Side-chain replacements in an antibody Fv against holo-[acyl-carrier-protein] synthase

The target is holo-[acyl-carrier-protein] synthase from Betaproteobacteria.

Target sequence: MIFGIGIDLLDLERIERLHQKYGERFERHVLTREEMSQYHSIVRKTHYLATRFSGKEAISKALGAGLRSPVTLHSISIISNEVGKPVLFFDSKLQDYLDARHVTGVFVSFSHEGSLLSSYALAERDQVR

Starting Fv, with the heavy and light chains each numbered sequentially: VH: QVQLQESGPGLVKPSETLSLTCTVSGFSVSSYNNHWVRQAPGKGLEWLGVIALAVLTNYNTPFTSRLTISVDTSKNQFSLKLSSVTAADTAVYYCAREDNDAFGHWGQGTLVTVSS VL: EIVLTQSPDFQSVTPKEKVTITCRASQSVSSYLHWYQQKPDQSPKLLIKHASTLQSGIPSRFSGSGSGTDFTLTINSLEAEDAATYYCQQSKSSPDTFGQGTKLEIK

Nothing here is measured in a laboratory: every structure and every effect on binding is a computed prediction.

The first mutant is heavy V50W, in CDR-H2, where Val50 only grazes target Tyr22. Predicted binding is far weaker than for the starting design, which remains the parent sequence. The mutant cannot be placed on the target with confidence, so its contacts are unknown. A plausible inference is that the bulky indole ring does not fit the space that holds a valine.

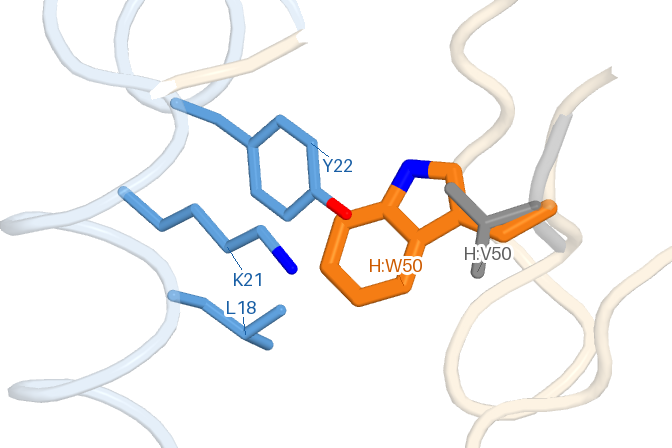
Heavy V50W laid onto the parent's pose, with the old side chain gray, the new one orange, and target Leu18, Lys21 and Tyr22 blue. Dashes in these pictures mark polar contacts in a single prediction; the discussion ignores those that don't recur across predictions.

Heavy V55D puts a carboxylate in CDR-H2, in place of a valine that rests against target Phe53. The calculation favors it, and it becomes the parent sequence. Asp55 itself only brushes target His29, but contacts appear elsewhere. Heavy Ala54 now lies against Phe53 and makes a backbone hydrogen bond to His29, while heavy Ser30 makes one to target Arg14. The benefit may therefore come from how the loops settle, more than from any direct contact of the aspartate.

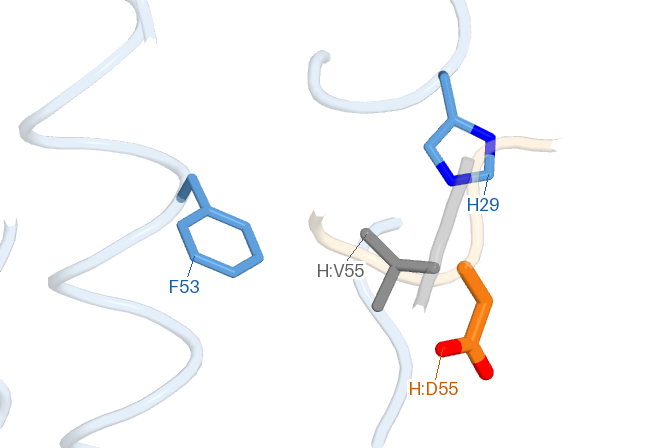
Heavy V55D, with target His29 and Phe53.

In CDR-L3, light Asp96 forms a salt bridge with target Lys21, and light D96V exchanges it for a nonpolar residue. This mutant is predicted to bind far more weakly and is dropped. No reliable bound arrangement emerges. Valine probably leaves the lysine's charge without a partner, which is costly where an interface shuts out water.

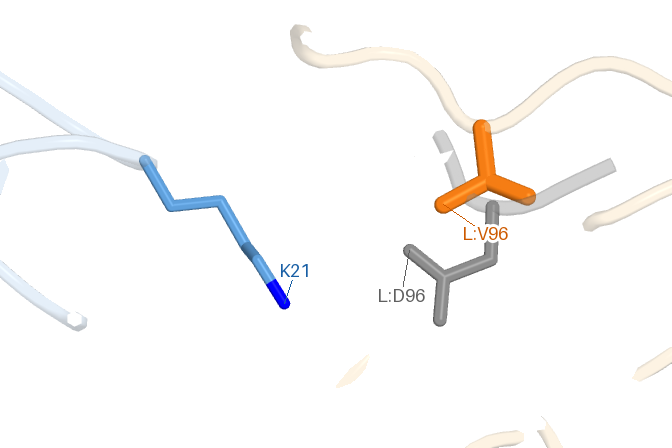
Light D96V, with target Lys21.

Heavy L53Y alters a CDR-H2 leucine nestled among target Arg14, Ile15, Leu18 and Phe53. Predicted binding is essentially unchanged, so leucine stays. The tyrosine touches the same residues, although heavy Ser30 loses its backbone hydrogen bond to Arg14. This largely hydrophobic patch seems to accept an aromatic ring without rewarding the extra size.

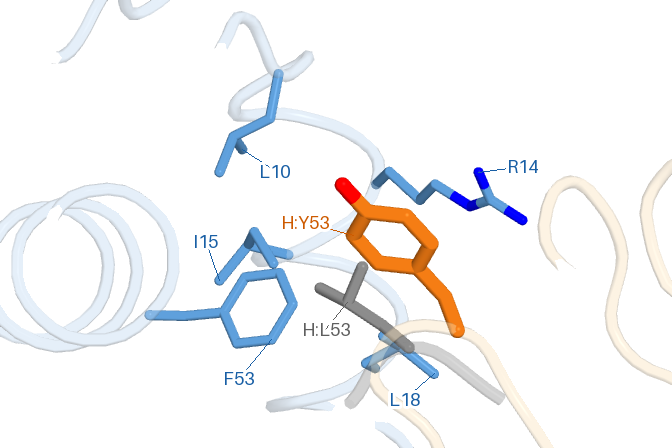
Heavy L53Y, with target Leu10, Arg14, Ile15, Leu18 and Phe53.

Light S91D replaces a CDR-L3 serine whose backbone hydrogen-bonds to target Lys21. The replacement is disfavored by the calculation and is not kept. Asp91 makes a salt bridge and a backbone hydrogen bond with target Arg17 instead, and the bond from heavy Ser30 to target Arg14 disappears. The new charge pair may be worth less than the interactions it displaces.

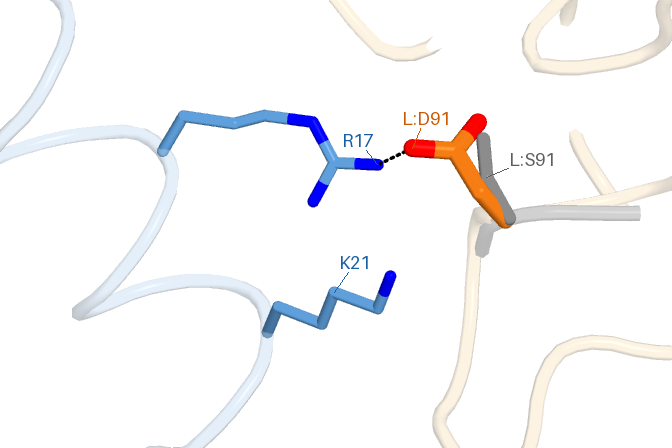
Light S91D, with target Arg17 and Lys21.

Heavy N33S shortens a CDR-H1 residue in light contact with target Arg14 and Leu18. The calculation shows no real preference, and the parent sequence stands. Serine keeps the same marginal contacts, while light Ser91 loses its backbone hydrogen bond to target Lys21. The asparagine's amide apparently contributes little.

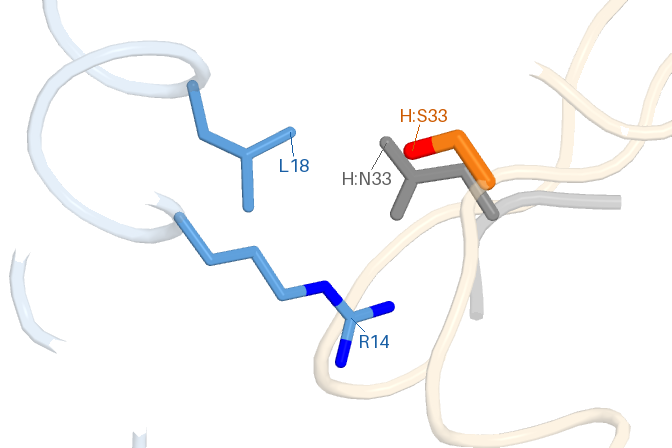
Heavy N33S, with target Arg14 and Leu18.

Heavy L53D returns to the leucine lying against target Arg14, Ile15, Leu18 and Phe53, this time with a short, charged side chain. Predicted binding is much weaker, and leucine is retained. The modelled complex is too uncertain to give contacts. Since tyrosine is tolerated here, the likely problem is the loss of nonpolar surface, together with the cost of pressing a charge against hydrophobic residues.

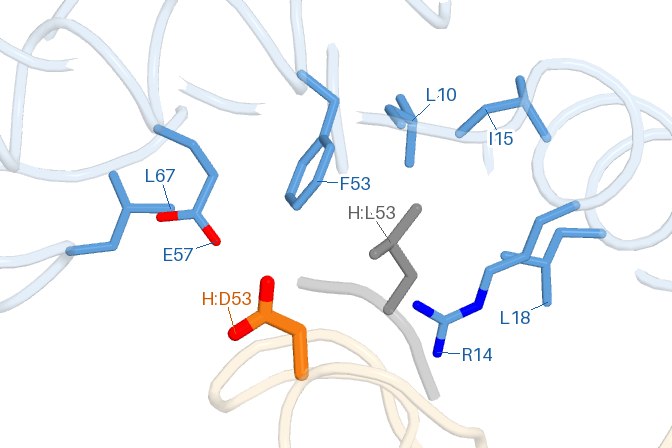
Heavy L53D laid onto the parent's pose, among target residues including Arg14, Ile15, Leu18 and Phe53.

Heavy Asn58, in CDR-H2, leans on target Tyr22, and heavy N58V makes it nonpolar. The mutant is predicted to bind more tightly, so the parent sequence now carries heavy V55D/N58V. Valine meets the same tyrosine, and the contacts alone do not explain the gain. Perhaps a branched hydrocarbon suits the aromatic ring better than an amide, which must shed water to sit there.

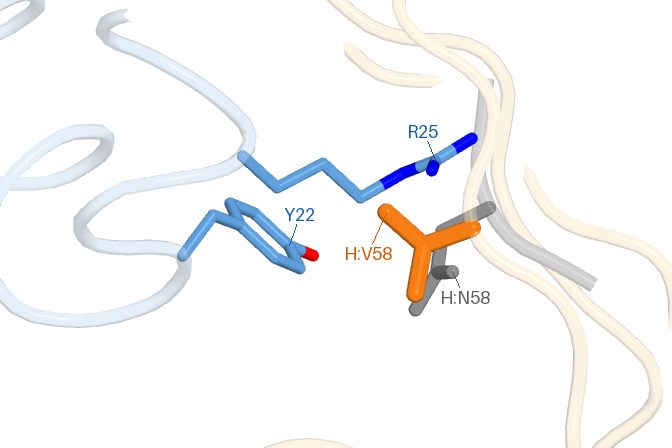
Heavy N58V, with target Tyr22 and Arg25.

Light S91D is now made in this new parent sequence, where Ser91 has only a glancing contact with target Lys21. Predicted binding is again weaker, and serine stays. Asp91 forms salt bridges with both target Arg17 and Lys21, plus a backbone hydrogen bond to Arg17. Heavy Asp101 gains packing against Arg17, while heavy Leu56 loses its packing against target Arg25. Added salt bridges evidently do not guarantee a gain, possibly because they fail to repay the cost of desolvating another carboxylate.

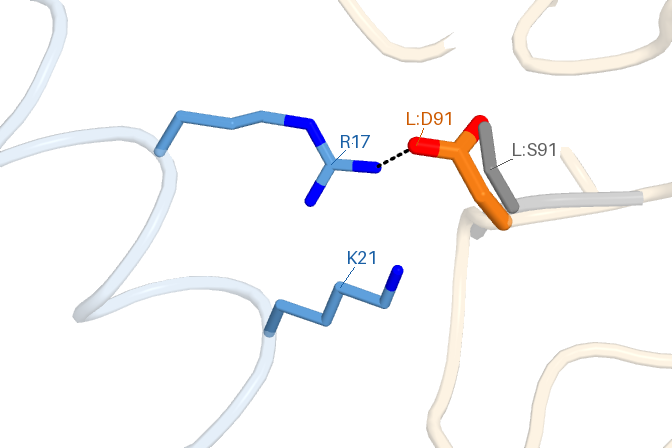
Light S91D in the updated parent sequence, with target Arg17 and Lys21.

Light Y32F removes the hydroxyl from a CDR-L1 tyrosine that touches target Arg17 in the starting design but has no consistent partner in the current parent sequence. The two versions are predicted to bind about equally, and tyrosine is kept. Phenylalanine finds no lasting contact either, which suggests that the hydroxyl has little to do at this interface.

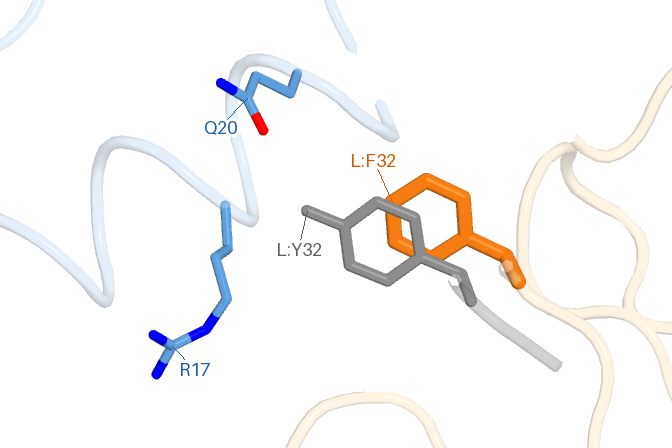
Light Y32F, with target Arg17 and Gln20.

Heavy L56F enlarges a CDR-H2 residue surrounded by target Tyr22, Arg25, Phe26 and His29, with a backbone hydrogen bond to His29. Predicted binding is stronger, and the replacement joins the parent sequence. Phe56 lacks that hydrogen bond but keeps these neighbors and also reaches target Leu18, against which heavy Ala52 now settles too. The larger ring probably fills this aromatic-rich site more completely than leucine does.

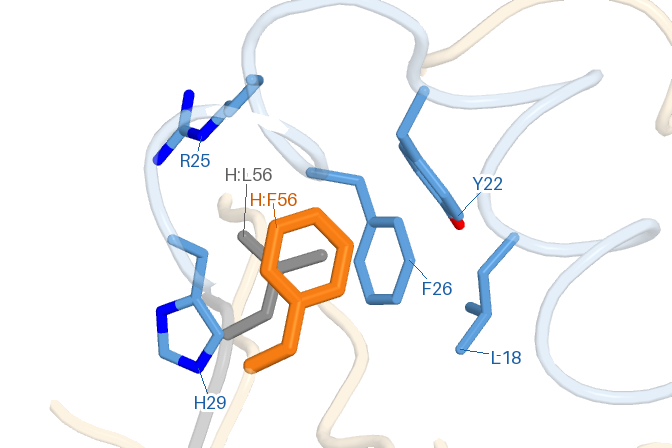
Heavy L56F, with target Leu18, Tyr22, Arg25, Phe26 and His29.

Heavy F56R swaps that ring, in contact with target Leu18, Tyr22, Arg25, Phe26 and His29, for a long, positively charged side chain. It is strongly disfavored by the calculation, so Phe56 remains. There is no trustworthy model of the bound mutant. Arginine likely gives up the hydrophobic fit that both leucine and phenylalanine offer, and it may also be repelled by Arg25.

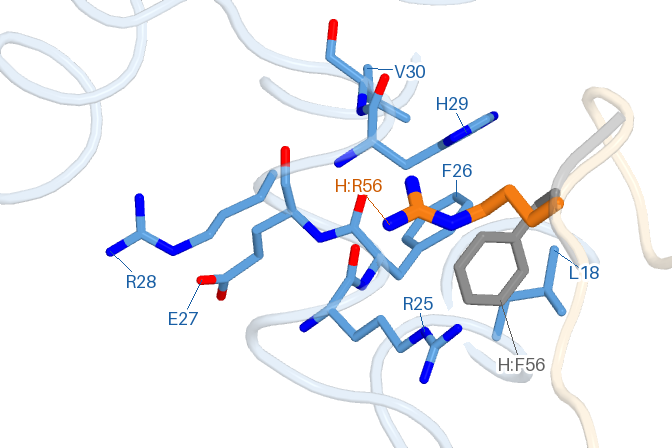
Heavy F56R laid onto the parent's pose, among target residues including Leu18, Arg25, Phe26 and His29.

Heavy A54T changes the CDR-H2 alanine that sits against target Phe53 and bonds through its backbone to target His29. Predicted binding hardly moves, and the replacement is not carried forward. Threonine gives up both contacts and merely skims target Glu57, and heavy Leu53 loses its packing against target Arg14. However, heavy Asp55 gains a hydrogen bond to His29, and heavy Thr57 a backbone hydrogen bond to target Arg25. The losses and gains appear to cancel.

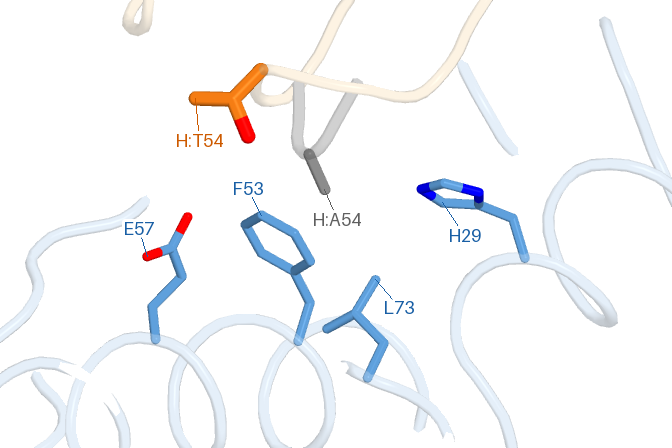
Heavy A54T, with target His29, Phe53, Glu57 and Leu73.

Heavy L53D is made again, in a parent sequence whose Leu53 touches target Phe26 as well as Arg14, Ile15, Leu18 and Phe53. The mutant is predicted to bind far more weakly and is set aside. This time its contacts can be read: Asp53 forms a salt bridge with Arg14 and still meets Phe53, but no longer packs against Ile15, Leu18 or Phe26. This supports the inference that covering the hydrophobic patch matters more than pairing with the charge beside it.

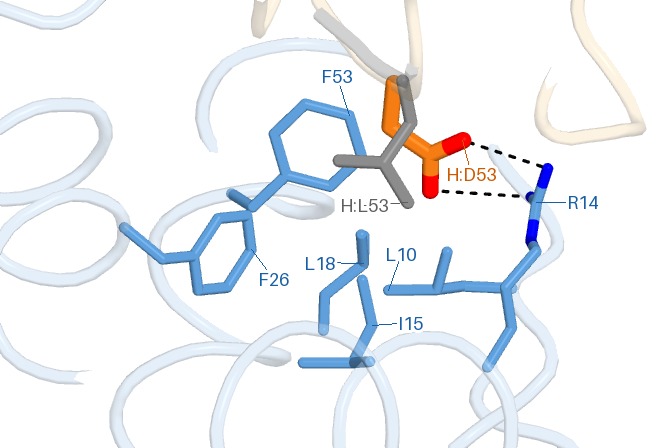
Heavy L53D, with target Leu10, Arg14, Ile15, Leu18, Phe26 and Phe53.

Heavy V50N places a polar amide where valine just reaches target Tyr22. The calculation disfavors it, and the parent sequence is unchanged. Asn50 hydrogen-bonds to Tyr22, but heavy Leu53 loses its packing against target Phe26. Taken with the tryptophan mutant, this suggests that the position suits a residue that is both compact and nonpolar.

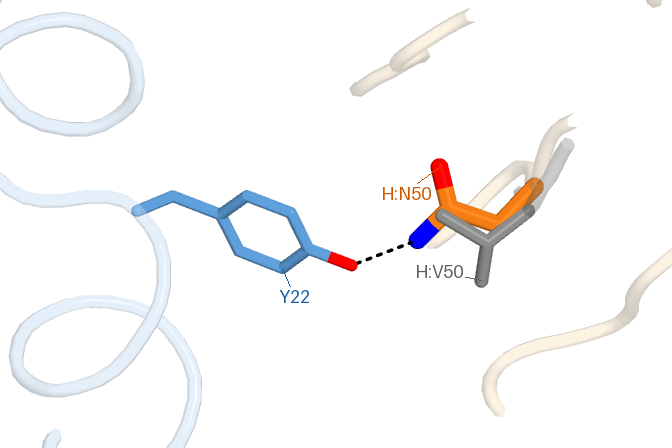
Heavy V50N, with target Tyr22.

Heavy N100Y introduces an aromatic ring into CDR-H3, at an asparagine in faint contact with target Arg17. Predicted binding stays about level, so asparagine is kept. The tyrosine has no persistent contact with the target, which is presumably why its added surface brings nothing.

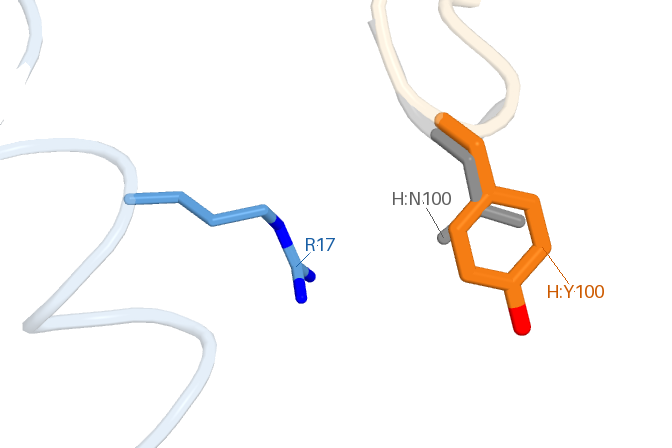
Heavy N100Y, with target Arg17.

The best design of the series carries heavy V55D/N58V/L56F, all in CDR-H2, with the light chain unchanged. It is predicted to bind far more tightly than the starting design, and its interface is modelled with confidence.

Final sequence: VH: QVQLQESGPGLVKPSETLSLTCTVSGFSVSSYNNHWVRQAPGKGLEWLGVIALADFTVYNTPFTSRLTISVDTSKNQFSLKLSSVTAADTAVYYCAREDNDAFGHWGQGTLVTVSS VL: EIVLTQSPDFQSVTPKEKVTITCRASQSVSSYLHWYQQKPDQSPKLLIKHASTLQSGIPSRFSGSGSGTDFTLTINSLEAEDAATYYCQQSKSSPDTFGQGTKLEIK

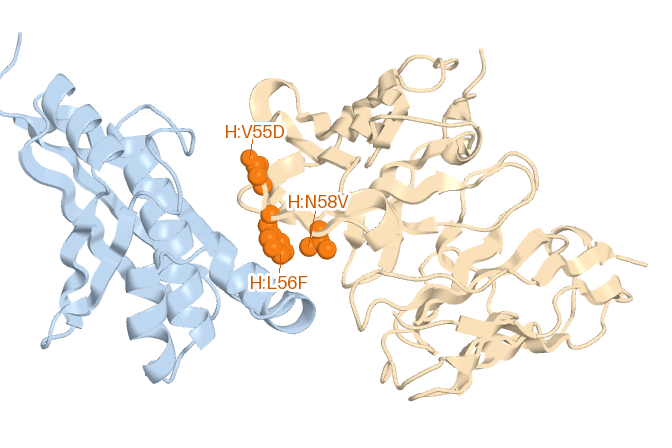
The whole final complex, with the target pale blue, the binder pale orange, and the side chains of heavy V55D/N58V/L56F as orange spheres.

Against this mostly helical site, the predictions favor a binder that covers the hydrophobic residues with CDR-H2. Heavy position 53 needs a sizable, mostly nonpolar side chain, leucine or tyrosine, against target Ile15, Leu18 and Phe53. Heavy 56 does best with phenylalanine among target Leu18, Tyr22, Phe26 and His29, and valine is preferred at heavy 50 and 58, beside Tyr22. Heavy 55 is the exception, where aspartate is favored over valine, perhaps through the seating of the loop. Salt bridges complete the modelled interface: light Asp96 with target Lys21, which appears important, and heavy Asp101 with target Arg17, which no mutant tests directly.

The predictions argue against aspartate at heavy 53, arginine at heavy 56, a bulky or polar residue at heavy 50, loss of the acid at light 96, and an extra acid at light 91. The replacements at heavy 33, 54 and 100 and at light 32 make little difference. Although the site is rich in arginine and lysine, the calculation favors keeping the existing charge pairs and improving the nonpolar fit over adding new salt bridges.